# Shaping a minibinder against protein E6

Target, protein E6 from Firstpapillomavirinae: MDDPEDVWKDYSFLSTCPCRFCSARLSRLDLVGFRDKKWRLIWRNGRPFAACAACVRALLFIERTTYPTVWKSIKQVEELEGKPICKIHVTCTYCGCVLGKDELLLKAWEGRSLRRVRNRWCGSCFDCNHPDPDPEAKTSGKYHAEGETSESES

Starting binder: MSEKKKKKKAKRIIKRLLNDLPEFFGDDPDDPDDPDDKKMNEEGVEKLLKKMIKFMKSGMSPEEFPDAEKAIVKFIIKIIKKALQ

The predicted pose of the binder on its target:
Amino acid sequence: MDDPEDVWKDYSFLSTCPCRFCSARLSRLDLVGFRDKKWRLIWRNGRPFAACAACVRALLFIERTTYPTVWKSIKQVEELEGKPICKIHVTCTYCGCVLGKDELLLKAWEGRSLRRVRNRWCGSCFDCNHPDPDPEAKTSGKYHAEGETSESES
Amino acid sequence: MSEKKKKKKAKRIIKRLLNDLPEFFGDDPDDPDDPDDKKMNEEGVEKLLKKMIKFMKSGMSPEEFPDAEKAIVKFIIKIIKKALQ
Repeated sequence: MDDPEDVWKDYSFLSTCPCRFCSARLSRLDLVGFRDKKWRLIWRNGRPFAACAACVRALLFIERTTYPTVWKSIKQVEELEGKPICKIHVTCTYCGCVLGKDELLLKAWEGRSLRRVRNRWCGSCFDCNHPDPDPEAKTSGKYHAEGETSESES
Repeated sequence: MSEKKKKKKAKRIIKRLLNDLPEFFGDDPDDPDDPDDKKMNEEGVEKLLKKMIKFMKSGMSPEEFPDAEKAIVKFIIKIIKKALQ
């Protein structure tokens, strides 16, 4: 656990880093969220940039509706990556937070699937609590194009 | 600028923004040799932009959406407006 003074040091520097996508200063909630989601700064021409939650949420929506996705069971993910799920980097489909060990282990226990989008594994975090698809949901989407069929259909 | 040209510019802006996104998560950049790094679905982008342009022409406000969708709608509208410049 970090010393409260160390948190202030990080927060002070982070507050000077504009959002890469909208150029605005991060709000207090976005600063807390950036750290809580375990995001990293990016650097361009020696300048650091952060990201606000709204921009990331919107870009994740655009990404998952404009790029192909593949669903894999966690066992399949472990086979593909050659390591156990708790060591696999997974981000939340909806908010982008990096999923923790407890979130990953619970998904494995529940038999959940993960999405592969571009070069990343994605699943729903505890806070977003969005139901991950299962084999039945994927099959239903293919055979019954009615309910919540994705608007990002090819 | 024609609608086709505006959509093409909006697509380029979207792709540029999405190139930075994974770095925030600590993920590796896209690898063009990786089969999972397939290019953007052209039809998916066209459908998304067409839907948003229709929304903008309807005169409806982004404020009519639930908060979670409102941010997404506002962001996409900004991209389309930037493409109009």

Every structure and every effect of a sequence change described here is inferred from computer predictions, not measured.

## The binder's helices and connecting loop

What happens to predicted binding if we go with the binder swaps K51R and I72V?

Prediction: Nothing really; it is roughly unchanged. Position 51 has no lasting target contact with either side chain, and the smaller V72 still rests against target A58 and F61. The starting design remains the parent, the best design so far, from which each variant is made.

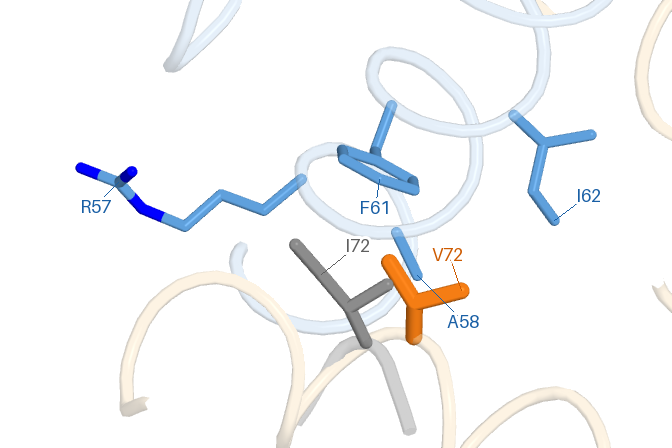
I72V near target R57, A58, F61 and I62, with the old side chain gray, the new one orange and target residues blue. Here and below, any dashes link polar atoms that lie close in one sampled model; a bond that most other predictions lack is treated as absent in the text.

How does predicted affinity change with L21K and E43Q?

Prediction: It falls sharply. Binder L21 lies against target F21, V56, L59 and L60, whereas binder E43 has no stable contact. The variant cannot be placed reliably, so its contacts are unknown, but burying a charge in that greasy patch is a likely cost.

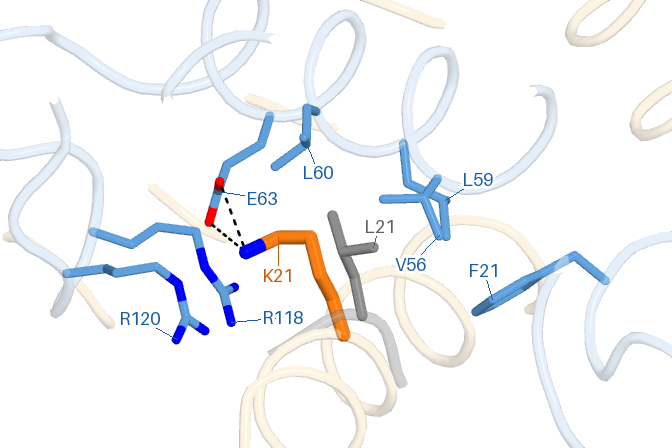
L21K among target F21, V56, L59 and L60.

True or false: do I14V and D30P weaken modelled binding?

Prediction: True, it becomes weaker. Either side chain at 14 only grazes target I62. Proline at 30 still touches target R118 but cannot keep the aspartate's salt bridge to it, which may explain the decline.

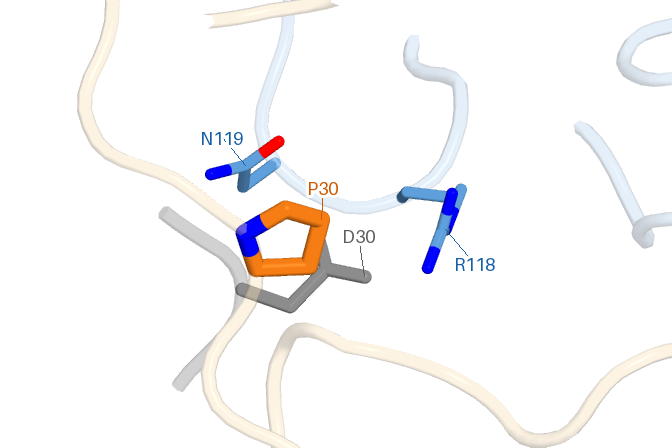
D30P beside target R118 and N119.

## Around target W39 and F21

Is the F24M, V45E, I76L variant predicted to bind better than, worse than or the same as the parent?

Prediction: Worse. Methionine at 24 keeps the backbone hydrogen bond with target R40 and reaches W39 and V56, but gives up the ring's contacts with target R20, F21, F49 and A50. Binder E45 loses valine's contact with target T66, while position 76 still meets target I62. Either loss of packing could matter.

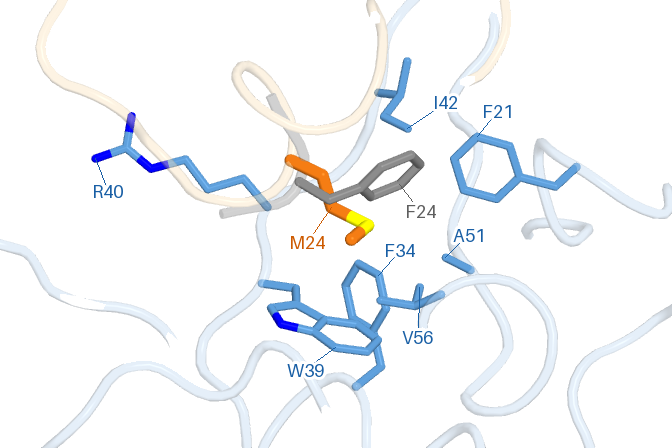
F24M among target F21, F34, W39, I42 and A51.

Is my colleague right to expect poorer binding from F24V with A68D?

Prediction: No, it is stronger, and this variant becomes the parent. Compact V24 fits against target F21, W39, I42 and A51, preserving the backbone bond with R40. Binder D68 just reaches target R57, where alanine made no regular contact. A neater fit or charge attraction could be responsible.

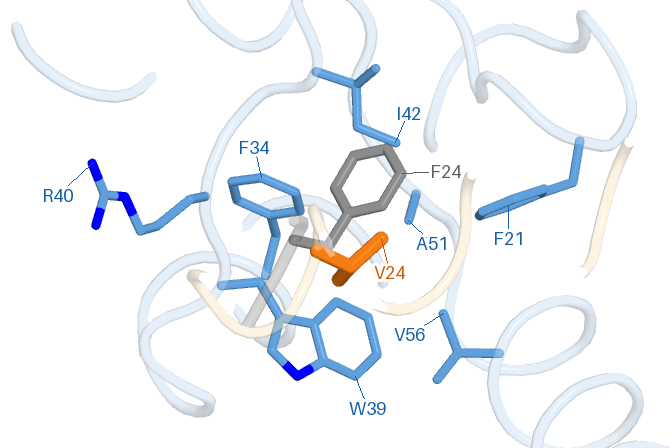
F24V near target F21, W39, R40, I42 and A51.

What is the expected affinity change for F25Y with M40P?

Prediction: A decrease. Tyrosine at 25 gains a hydrogen bond to target R120 but loses phenylalanine's packing against target W39, V56, L60 and G96. Its hydroxyl may draw the ring out of this largely nonpolar pocket. Position 40 touches target Y67 either way.

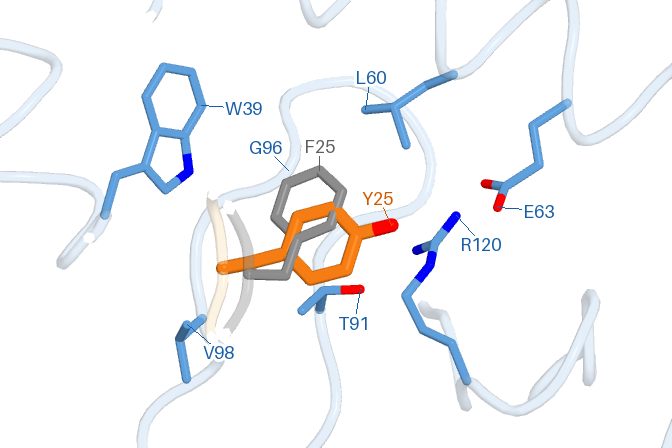
F25Y near target W39, L60, T91 and R120.

What happens to computed binding if we choose F25L and L48F?

Prediction: It gets weaker. Leucine at 25 retains target W39, G96 and R120 but no longer reaches V56, L60 or T91, suggesting an underfilled pocket. The larger binder F48 adds target F61 to its I62 contact, while binder F75 loses touch with I62, so either swap may contribute.

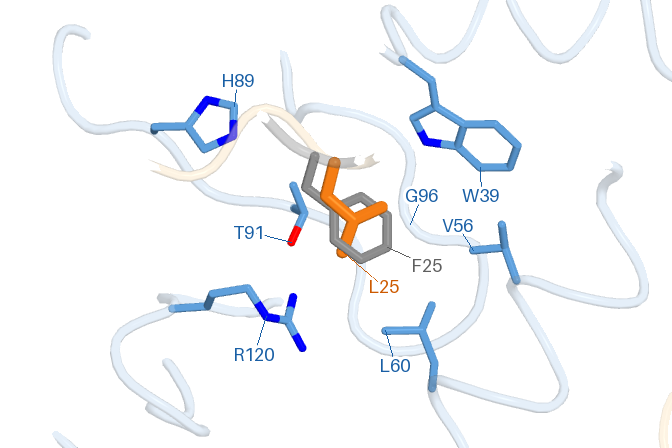
F25L near target W39, V56, L60 and R120.

What change in predicted affinity results from D34E and F75Y?

Prediction: It falls. Binder F75 nestles against target C55, A58, L59 and I62, whereas tyrosine holds none of these contacts, perhaps because its hydroxyl is costly to bury. Position 34 loses only a glancing contact with target N119.

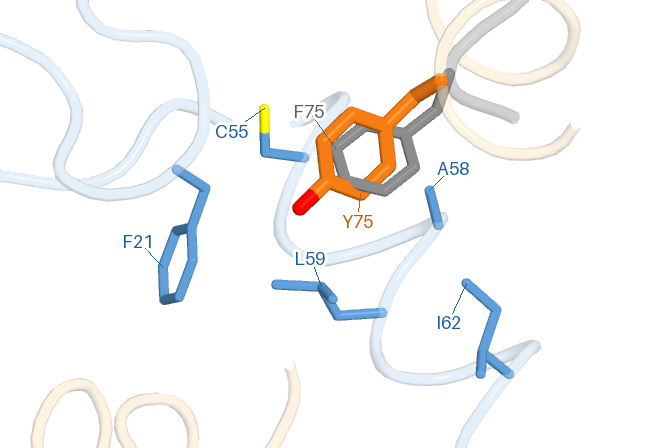
F75Y beside target C55, A58, L59 and I62.

## The polar rim and neighboring pockets

True or false: are D27E and D67P predicted to make a weaker binder?

Prediction: False, it becomes stronger, and both swaps carry forward. In the parent, D27 only brushes target N119; the longer glutamate lies along target R120. Position 67 stays off the target, but neighboring binder D68 gains a salt bridge with target R57. Proline may help position that helix, though neither swap is tested alone.

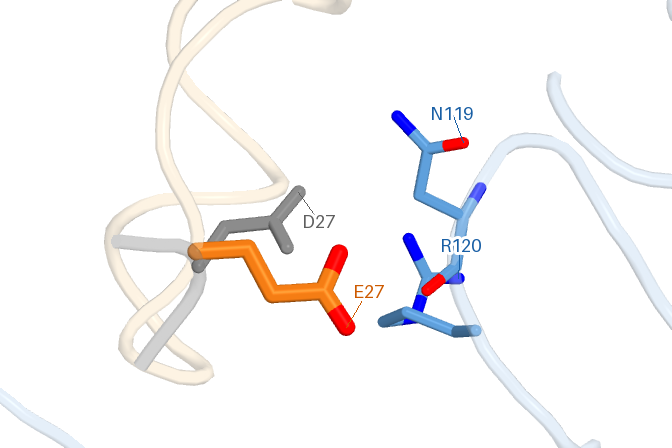
D27E beside target N119 and R120.

Is modelled binding better, worse or the same with E23I, M40P and G44D?

Prediction: Better, making this the new parent. Isoleucine at 23 gives up a salt bridge with target R44 but keeps target I42, a suitably nonpolar partner. Binder D44 settles against target T66, which glycine hardly reached, and position 40 retains target T66 and Y67. Binder E27 also gains a salt bridge with target R120. The credit cannot be divided among the swaps.

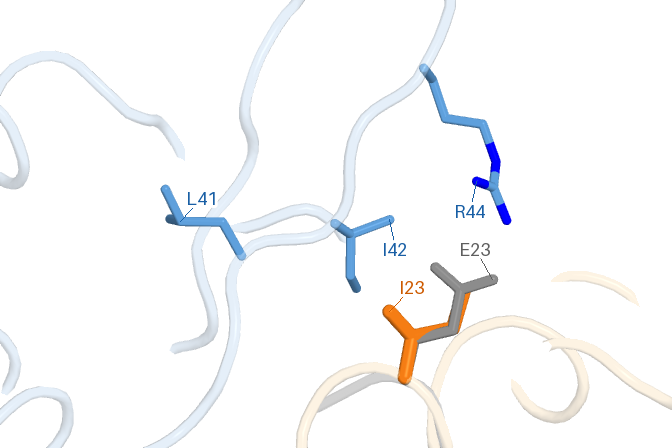
E23I beside target L41, I42 and R44.

My colleague expects L21F with I72T to bind more poorly than the parent; is that so?

Prediction: Yes, your colleague is right. The ring at 21 adds target F21 and V56 to leucine's contacts, but binder L17 loses target L59 and binder V24 loses target I42, suggesting crowding. Threonine at 72 still meets target A58 and F61, though it brings a polar group to a nonpolar surface.

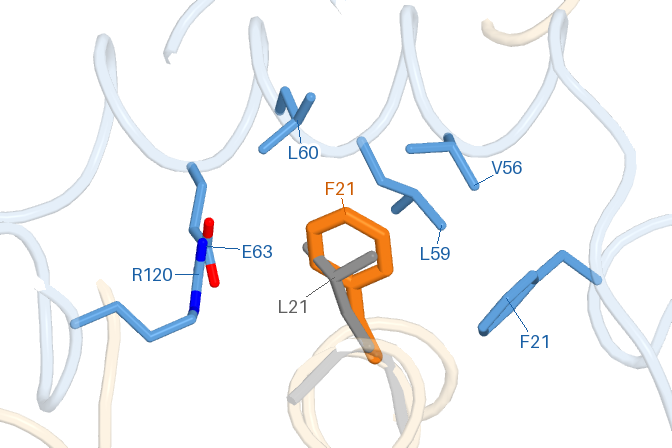
L21F among target F21, V56, L59, L60 and E63.

What affinity change should we expect from K38D and V45L?

Prediction: None to speak of, so the parent stays. Position 38 trades a faint contact with target Y67 for a salt bridge with target R118, and leucine at 45 touches target T66 as valine did. An extra salt bridge need not bring a net gain.

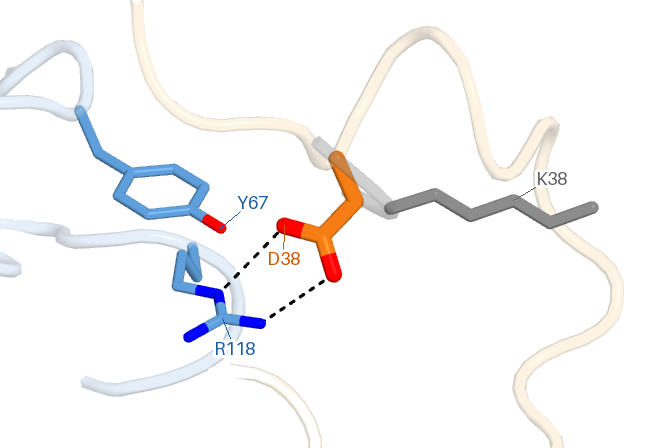
K38D near target Y67 and R118.

What happens to predicted binding with N41S and K78N?

Prediction: It stays about level, and neither swap is kept. Position 41 bonds to target T66 backbone to backbone, which serine does just as asparagine did. Position 78 has no persistent target contact before or after.

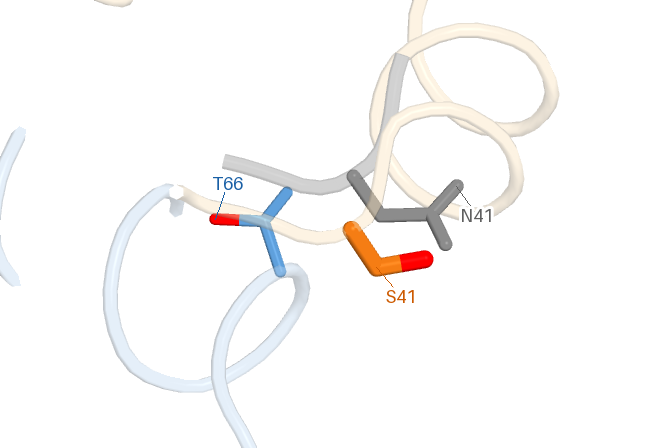
N41S beside target T66.

## The hydrophobic face around target F21 and L59

How does predicted affinity respond to V24Y and L48V?

Prediction: It drops steeply. Tyrosine at 24 keeps valine's partners and adds target F34 and A50, hydrogen bonding to the latter's backbone. Binder V48 keeps target I62 and adds T66. Binder E27 loses its salt bridge with target R120, but the contacts do not readily explain so large a fall.

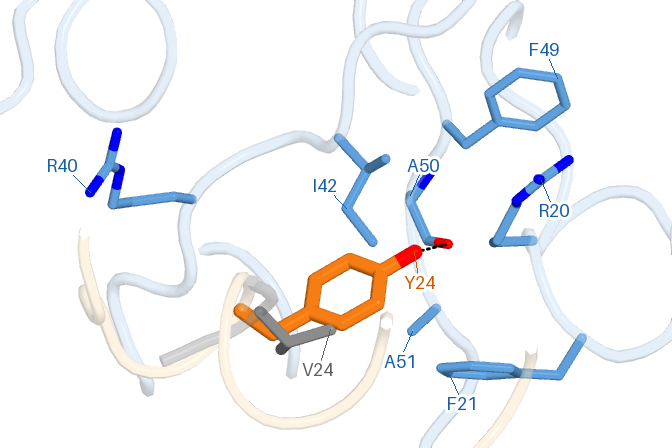
V24Y near target F21, R40, I42, A50 and A51.

True or false: do P22Y, L48M and F75L weaken computed binding?

Prediction: True, by a wide margin. Leucine at 75 loses the ring's contacts with target F21 and C55. Tyrosine at 22 reaches beyond target R118 to bond with E63 and the V117 backbone, while binder L18 loses its backbone hydrogen bond to R118. Binder M48 adds target T66. Lost aromatic packing and the removal of proline's backbone constraint are both plausible causes.

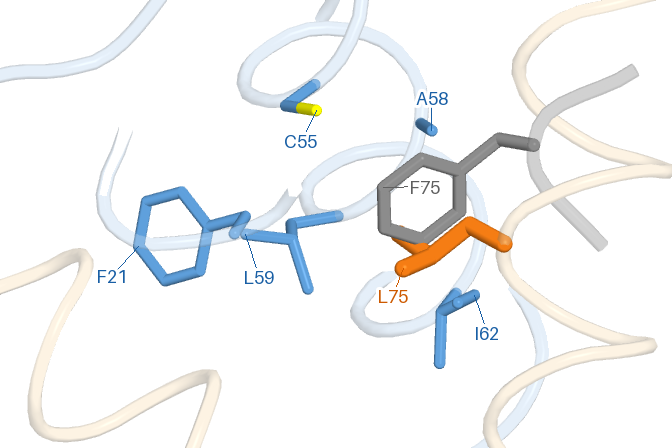
F75L near target F21, C55, A58, L59 and I62.

Is predicted binding for L21Y with F25M better than, worse than or the same as the parent's?

Prediction: Much worse. Tyrosine at 21 adds hydrogen bonds to target E63 and R120, but binder E27 loses its salt bridge to that arginine. Methionine at 25 lacks phenylalanine's contacts with target W39 and V56. The new polar bonds apparently cannot repay those losses.

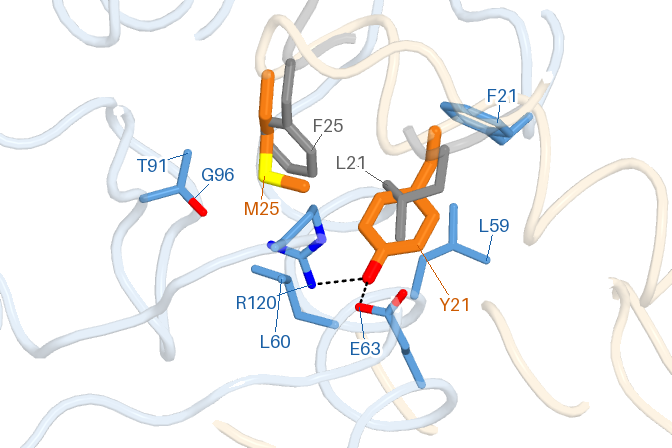
L21Y and F25M near target F21, L60, E63 and R120.

Would you agree with my colleague that L17E and D20E should lower predicted affinity?

Prediction: Yes, and greatly. Binder L17 sits against target F21 and L59, which glutamate only skims. Binder E20 keeps aspartate's salt bridges with target R20 and R44, but the binder shifts and its L21 loses target L60 and E63. Charge at 17 seems the likelier cause, though it is not isolated.

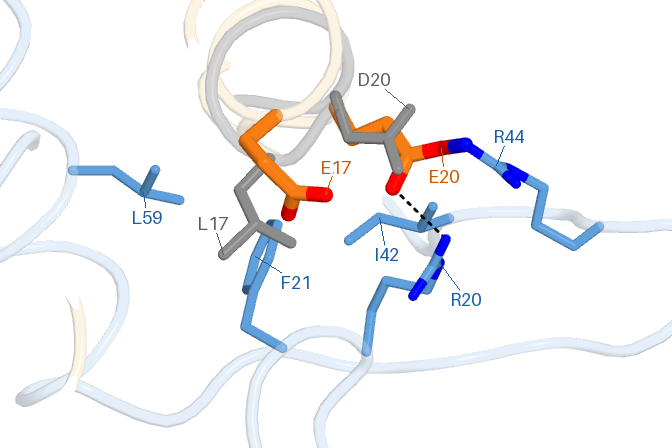
L17E and D20E near target R20, F21, R44 and L59.

## What E6 wants from a binder

The best design carries E23I, F24V, D27E, M40P, G44D, D67P and A68D. It is predicted to bind far better than the start, with a confidently modelled interface.

Final binder: MSEKKKKKKAKRIIKRLLNDLPIVFGEDPDDPDDPDDKKPNEEDVEKLLKKMIKFMKSGMSPEEFPPDEKAIVKFIIKIIKKALQ

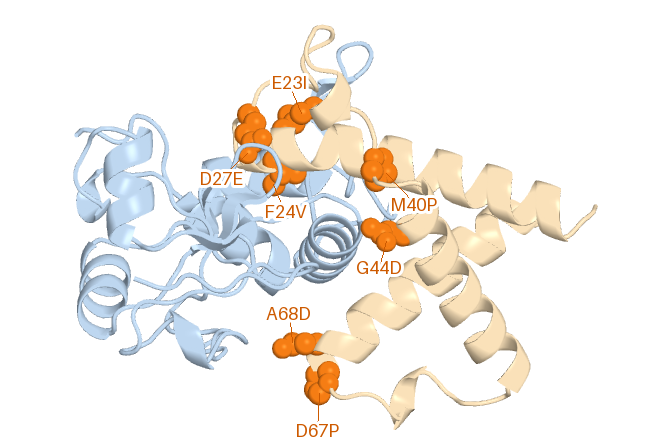
The final complex, with the target pale blue, the binder pale orange and side chains that differ from the start as orange spheres.

The predictions favor a closely fitted hydrophobic center: leucines at binder 17 and 21 against target L59, compact valine at 24 with its backbone bonded to target R40, and phenylalanines at 25 and 75, facing target W39 and C55 respectively.

Around that center, they favor acidic binder residues at 20, 27, 30 and 68, paired in turn with target R20 and R44, R120, R118 and R57. Binder I23 covers target I42, and binder P40 and D44 meet target T66. Positions 41, 45, 51 and 78 appear to tolerate modest changes.

Because the swaps come in groups, each positional lesson is an inference. Still, the predictions argue against charge at 17 or 21, aromatic bulk at 21, tyrosine at 24, proline at 30, and replacing either phenylalanine. They favor preserving the nonpolar fit over simply adding contacts or hydrogen bonds.